# Side-chain swaps in a minibinder against a GIY-YIG domain protein

## The starting interface

The starting design was a helical minibinder of 69 residues, directed at a GIY-YIG domain-containing protein from Deinococci. All structures and changes in binding described here came from computation, not experiment.

Target: MPLLARWRPLRTLPARRGREALPGVYELADEGKRLIYIGQSTRDAPNRIRQHLESSKCMKEHIRFWRYTYSRIPKAEEASEIEKYRYKHGDLPRFNRIKPTRRDGQSRYLERTTEQ

Starting binder: SEEDEDERDLLAEQFSQAAQAFRKAESESEKKEILRYMRKVLRRMKRNPALRSLYERSKKEYDEFERSQ

A model of the two together, with the target as the first chain:
């Protein structure tokens, strides 16, 4: 990312405190610090990340690092960051491209092809 | 402690990003929103006495931004 945001381990995720909204764009990475998800929150990005850790079916097992950038316009900046990623890597981040149909048949195929 | 160092690095990064955004902002509305975010970051710094030096430096910079409004 061109902004001053470093990959940080999950233990540094701020405690959930309802009055400290942190709007912005966040990114998640796996154990190898490879980016696996780009998201946004208009309210509280750390809280949104905790929701993924608590409820995502597959992604939570891969999340090891996070980073966050403040944004007044998180939806537009998320879209911009996803497009930058696609331009650089030729595809969406791993968990931005998984579709909720038939348990990810297309997504599994794409993931195997990428690993080759 | 390691937790204090991690929190210090995180909050310093967040404040630095906010300061950069403030300097680039073109509207008064944007600047006010960024100032509100800076206050949230400062509040988190203040809760941890180990971060007093960081808090004081950041508060001084915040006061300068606020006065420029």
């Amino acid at each position: 990312m061109p902004l001053l945001a470093r990959w940080r381990p999950l233990r540094t995720l701020p405690a959930r405190r309802g009055r400290e909204a942190l709007p912005g764009v966040y990114e998640l990475a796996d154990e190898g610090k490879r980016l696996i998800y780009i998201g946004q929150s208009t309210r509280d990005a750390p809280n949104r990340i905790r929701q993924h850790l608590e409820s995502s079916k597959c992604m939570k097992e891969h999340i090891r690092f996070w980073r966050y950038t403040y944004s007044r316009i998180p939806k537009a900046e998320e879209a911009s960051e996803i497009e930058k990623y696609r331009y650089k890597h030729g595809d969406l981040p791993r968990f931005n491209r998984i579709k909720p149909t038939r348990r990810d048949g297309q997504s599994r195929y794409l993931e195997r092809t990428t690993e080759q | 402690s390691e937790e204090d160092e991690d929190e210090r690095d995180l909050l310093a990064e967040q404040f630095s990003q906010a300061a950069q955004a403030f300097r680039k902002a073109e509207s008064e509305s944007e600047k006010k929103e960024i100032l509100r975010y800076m206050r949230k970051v400062l509040r988190r710094m203040k809760r941890n006495p180990a971060l007093r030096s960081l808090y004081e430096r950041s508060k001084k910079e915040y006061d300068e931004f606020e006065r420029s409004q």

Binder helix 1 ran along the target's N-terminal region, pairing acidic side chains with R6, R8 and R11 and resting L10 against R8, P14 and W66. Helix 2 lay across target E20, L22, Y70 and R72. Each mutant was made from, and compared with, the best design so far, called the parent.

## Along the target's N-terminal region

The first mutant was E13K+Y37M. Binder E13 had packed on target A5, hydrogen-bonded to the R6 backbone and formed a salt bridge with R8, while Y37 lay against target L22 and Y70. The mutant was predicted to perform far worse than the parent and could not be placed reliably. Lysine beside R8 would turn attraction into repulsion, and methionine lacks tyrosine's flat ring, so either swap could have been responsible.

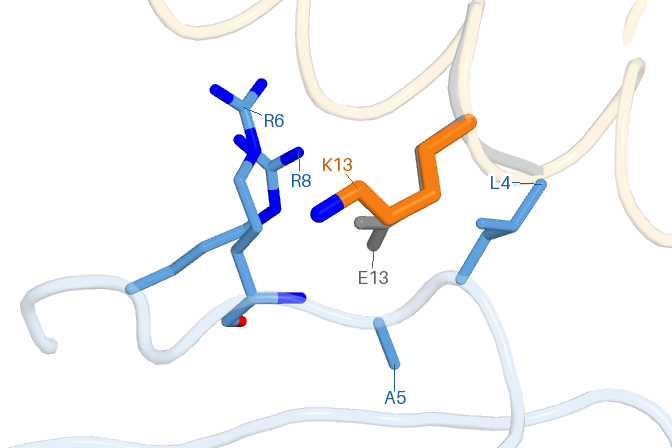
E13K, laid onto the parent's pose near target A5, R6 and R8, with the old side chain gray, the new one orange and target residues blue. Throughout, dashed lines are the polar contacts of just the one model drawn; some don't hold up in repeat predictions, and the text doesn't count them.

E2Q+Q20R replaced a binder glutamate paired with target R11 and a glutamine that had no steady contact. With these swaps applied, predicted binding was enhanced, and the mutant became the parent. Q2 only grazed R11, whereas the new R20 packed on target L4. The long arginine side chain may have supplied useful contact, though neither swap was tested alone.

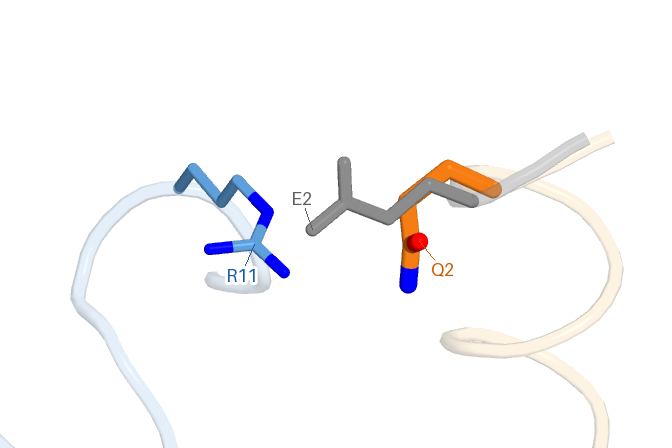
E2Q beside target R11.

D6Q+E13D altered binder D6, which paired with target R11 and touched T12, and E13, the partner of target A5, R6 and R8. The mutant's computed affinity was far lower than the parent's, and its position on the target was uncertain. Aspartate keeps the charge but is one carbon shorter, and may not have reached both R8 and the R6 backbone. The charge lost at position 6 could also have contributed.

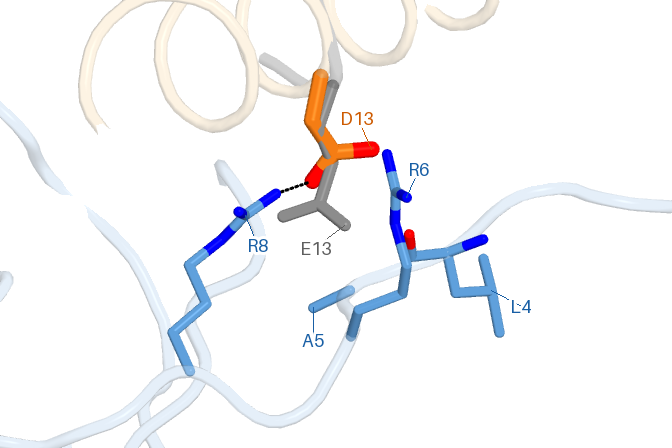
E13D with target L4, A5, R6 and R8.

## Around target Y68 and the R17–P23 loop

Q14E changed a binder glutamine that only brushed target Y68. Relative to the parent, it made the modelled interaction much stronger, and it was carried forward. E14 formed a salt bridge with target R17 and both hydrogen-bonded to and packed on Y68. Binder Y37 and V41 also gained contact with target P23 and L22, respectively. Glutamate is nearly the same shape as glutamine, so the benefit probably came from placing a negative charge within reach of R17.

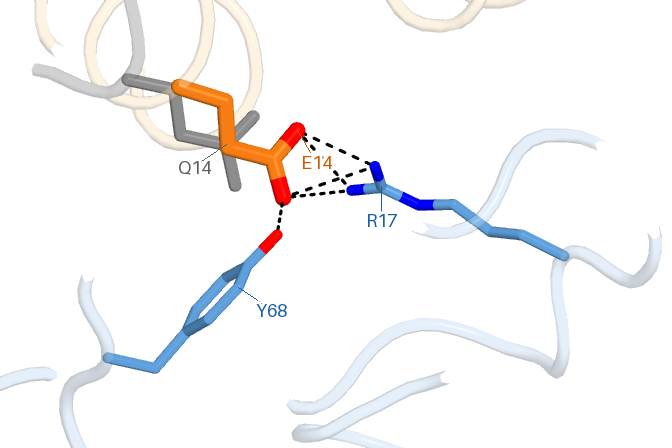
Q14E with target R17 and Y68.

L11Y put an aromatic ring in place of a binder leucine that scarcely met target R17. The prediction showed essentially no change, and the parent was retained. Tyrosine made equally little contact, although binder R44 now packed on R17. Position 11 seemed too peripheral for a larger side chain to help.

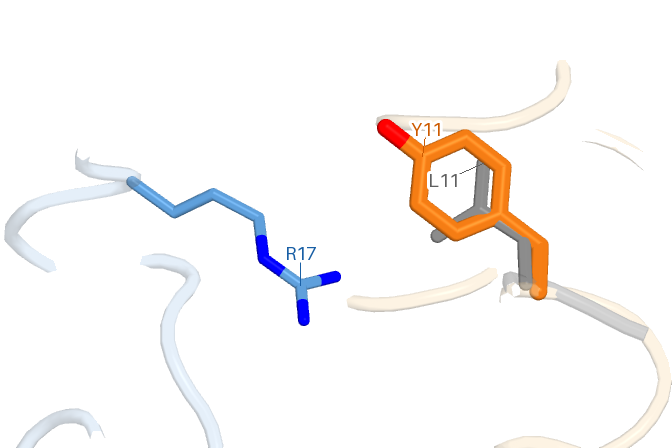
L11Y near target R17.

K40H replaced a binder lysine that packed on target E20 and hydrogen-bonded to the backbone of target A21. When histidine was introduced, predicted affinity fell sharply, and no dependable binding arrangement emerged. The rigid ring may have fitted this loop poorly, but without a reliable structure the cause remained unclear.

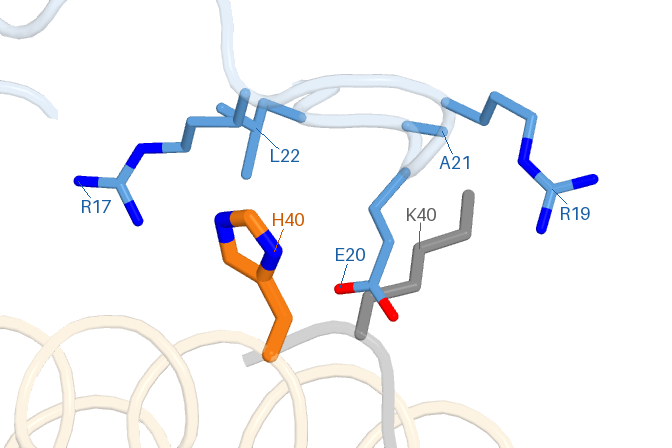
K40H beside target R19, E20, A21 and L22.

E13K+Y37F again reversed the binder charge facing target R8, and removed the hydroxyl from Y37, which now lay on target L22, P23 and Y70. The mutant was computed to perform far worse than the parent, with no trustworthy placement. Because phenylalanine preserves the ring, the charge reversal was the likelier cause, although a role for the hydroxyl was not excluded.

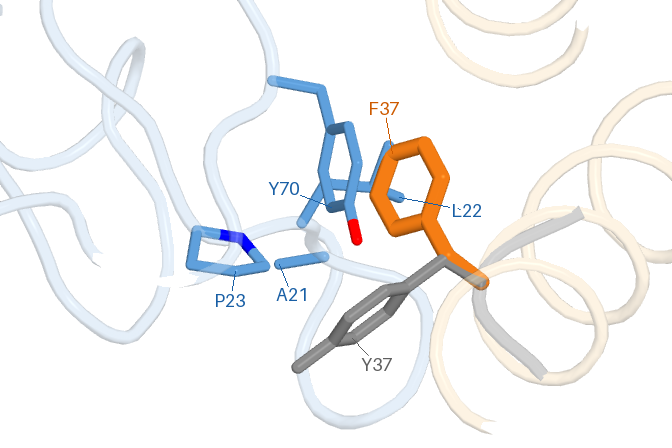
Y37F, laid onto the parent's pose, with target L22, P23 and Y70.

E14P+Y37L altered both the binder glutamate that engaged target R17 and Y68 and the tyrosine covering target L22, P23 and Y70. With this pair applied, expected binding was greatly reduced, and the binder could not be positioned with confidence. Proline cannot form a salt bridge and tends to disrupt helices, while leucine covers less surface than tyrosine. Their effects could not be separated.

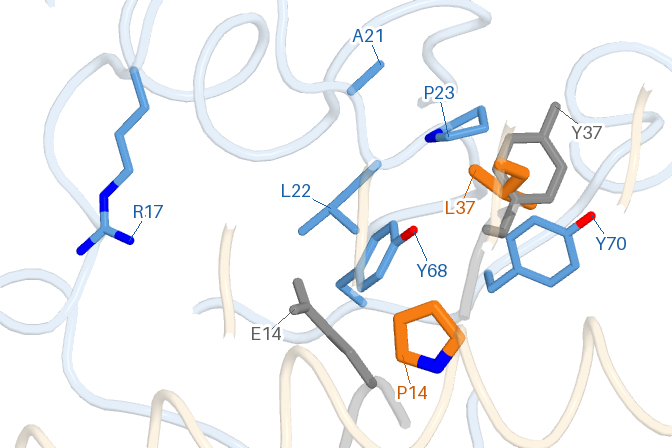
E14P+Y37L with target R17, L22, P23, Y68 and Y70.

## Helix 1 between target R8 and Y70

In D9S+A18L, the outgoing binder aspartate had a salt bridge to target R6 and a backbone hydrogen bond to R8, while the alanine hardly reached target Y70. Modelled affinity was far higher than the parent's, and both swaps were kept. S9 hydrogen-bonded to R6 and R8 and preserved the backbone bond, and L18 packed on Y70. Serine's small polar side chain plausibly compensated for the lost charge, while leucine filled space beside the aromatic ring. The gain could not be assigned to either alone.

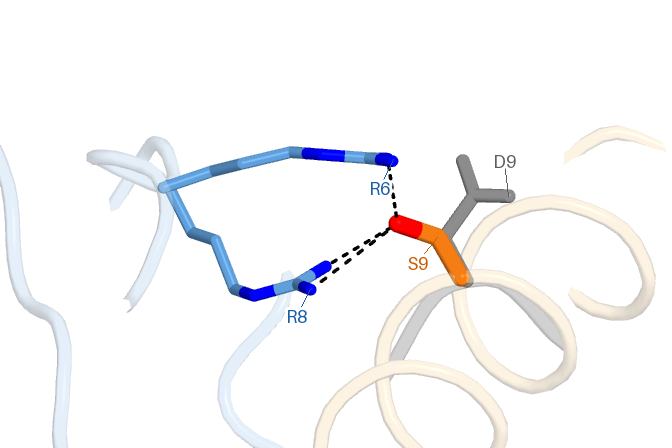
D9S with target R6 and R8.

L10V+E33I shortened the binder leucine resting on target R8, P14 and W66, and replaced a glutamate paired with target R72. Relative to the parent, the predicted interaction was weaker. V10 still met R8 and W66 but no longer P14, and I33 touched R72 without a salt bridge. Binder K40 also lost its packing on target R19, and R44 its contact with target E20. Less complete packing, the missing charge pair, or both probably accounted for the decline.

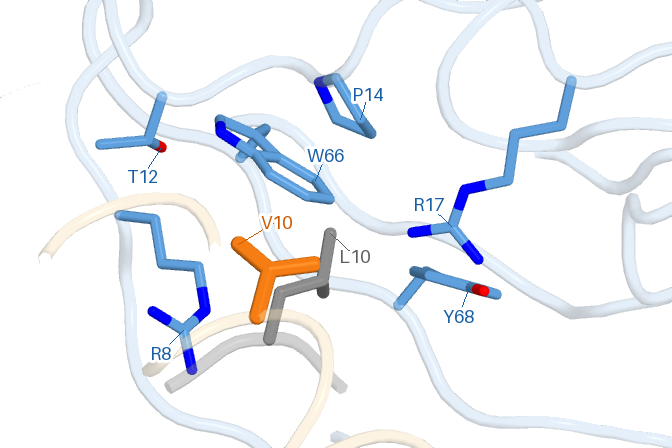
L10V among target R8, P14 and W66.

E14R+L18Q changed binder E14, then contacting target R17, L22 and Y68, and L18, which lay on target Y70. The model indicated a large regression from the parent. R14 retained only the L22 contact, and Q18 made little contact with Y70. The binder shifted, separating its L10 from target P14 and its E30 from target R72, and breaking the bond from its Q17 to the Y70 backbone. Repulsion from target R17 and poorer packing on Y70 were both plausible causes.

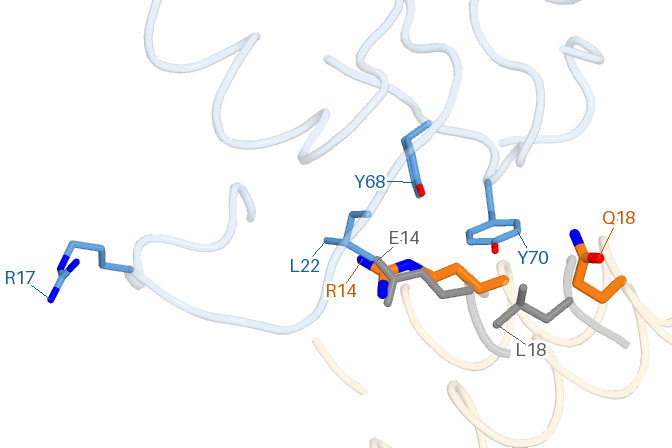
E14R+L18Q with target R17, L22, Y68 and Y70.

Q17L+R44Y replaced binder Q17, which hydrogen-bonded to the backbone of target L4, Y68 and Y70 and packed on T69. It also replaced R44, which paired with target E20 while lying against the like-charged target R17. When both swaps were made, computed affinity dropped steeply. L17 merely packed on Y70, and Y44 on target R17. Binder S9 lost its backbone bond to target R8, and E13 its contacts with target A5 and R6. Leucine's side chain cannot hydrogen-bond, which may have loosened helix 1, although the tyrosine could have shared the blame.

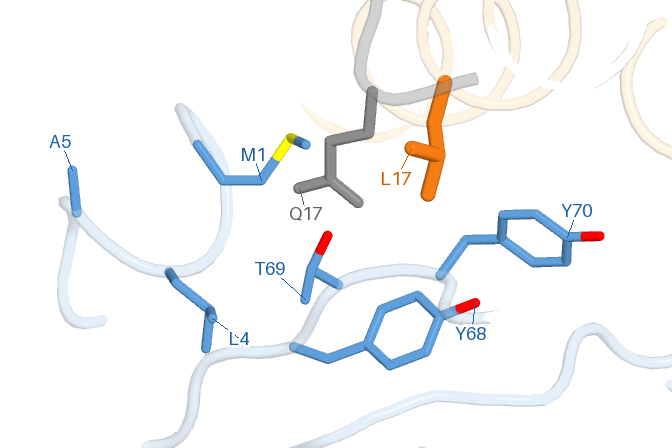
Q17L with target L4, Y68, T69 and Y70.

## Helix 2 and the rim of the interface

I34V+R44M trimmed a binder isoleucine packed on target Y70 and removed the charge of R44, which lay between target R17 and E20. The mutant was predicted to perform on par with the parent and was not adopted. V34 kept only marginal contact with Y70, while M44 packed on both R17 and E20. Losing the repulsion from R17 may have offset losing the E20 salt bridge. This suggested that the charge of R44 was dispensable, and that the preceding loss arose from Q17L or from tyrosine's bulk.

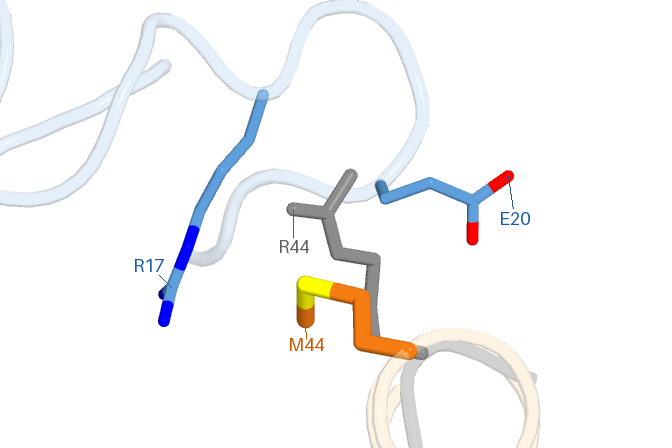
R44M with target R17 and E20.

D6E+K40L lengthened binder D6, by then touching only target T12, and replaced K40, which packed on target R19 and E20 and bonded to the R19 backbone. With these swaps applied, predicted binding was roughly maintained, and the parent stood. E6 added a salt bridge to target R11, L40 touched only E20, and binder R44 lost its packing on E20. Gains and losses may have cancelled. Since leucine was tolerated here, the earlier histidine result was hard to explain by loss of lysine's charge or hydrogen bond alone.

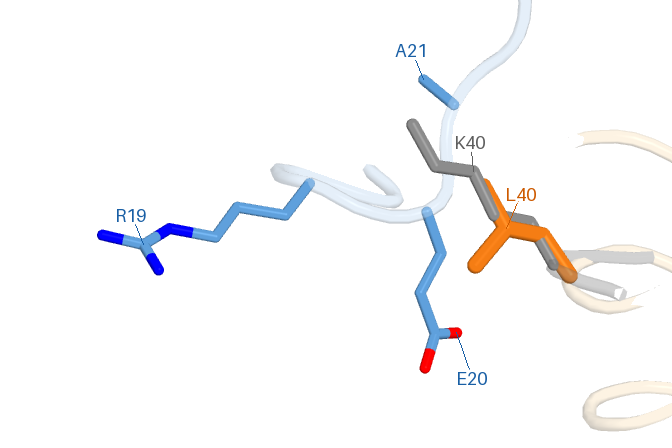
K40L beside target R19, E20 and A21.

R20K exchanged the binder arginine lying on target L4 for another basic residue. Expected affinity was about the same as the parent's, and the swap was not kept. K20 only skimmed L4, and binder K40 lost its packing on target R19. Close contact with L4 from this position therefore seemed to matter little, leaving the earlier gain from E2Q+Q20R poorly explained by contacts.

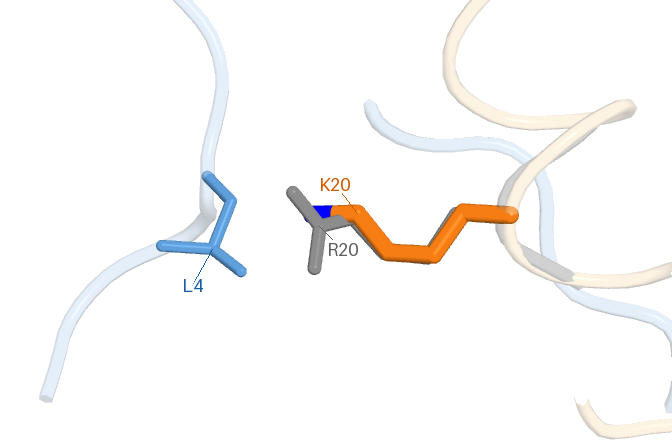
R20K beside target L4.

A21V+E30Q enlarged a binder alanine packed on target Y70 and neutralized a glutamate resting on target R72. The modelled interaction was neither clearly stronger nor weaker, so the parent was unchanged. Both new residues kept those contacts, though binder R20 left target L4 and E33 lost its salt bridge to R72. This edge of the interface appeared tolerant of modest changes.

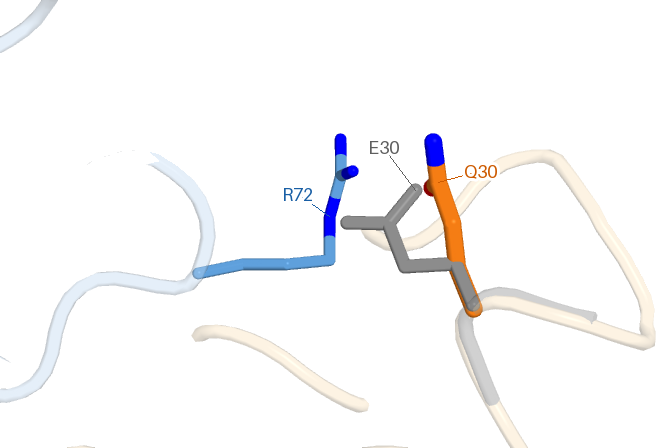
E30Q beside target R72.

## The final design

The best design carried E2Q+D9S+Q14E+A18L+Q20R. It was predicted to bind far better than the starting design, with a confidently modelled interface.

Final binder: SQEDEDERSLLAEEFSQLARAFRKAESESEKKEILRYMRKVLRRMKRNPALRSLYERSKKEYDEFERSQ

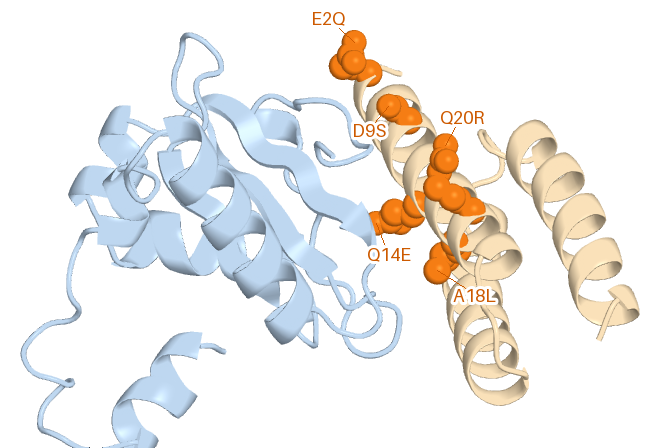
The final complex, with the target pale blue, the binder pale orange and the side chains that differ from the start shown as orange spheres.

## What this target wants from a binder

The predictions favored a precisely matched polar face on binder helix 1. The clearest preference, isolated by a single swap, was for glutamate at position 14, facing target R17 and Y68. Evidence from paired swaps supported glutamate at 13 for target R8 and the R6 backbone, glutamine at 17 for the backbone of target L4, Y68 and Y70, and serine at 9 together with leucine at 18.

Nonpolar packing complemented these bonds, with binder L10 on target P14 and W66, L18 on target Y70, and Y37 across target L22, P23 and Y70. Every mutant that replaced Y37 fared badly, but each also changed E13 or E14, so the need for tyrosine remained unresolved. Binder positions 6, 11, 20, 21, 30, 34, 40 and 44 each accepted a swap with little predicted effect.

The predictions argued most directly against histidine at binder position 40. From paired swaps, they also disfavored positive charge at 13 or 14, shorter side chains at 10 or 13, proline at 14, a nonpolar residue at 17 and a polar one at 18. Although the site is rich in arginine, acidic residues appeared most valuable where they could make a salt bridge and a hydrogen bond together.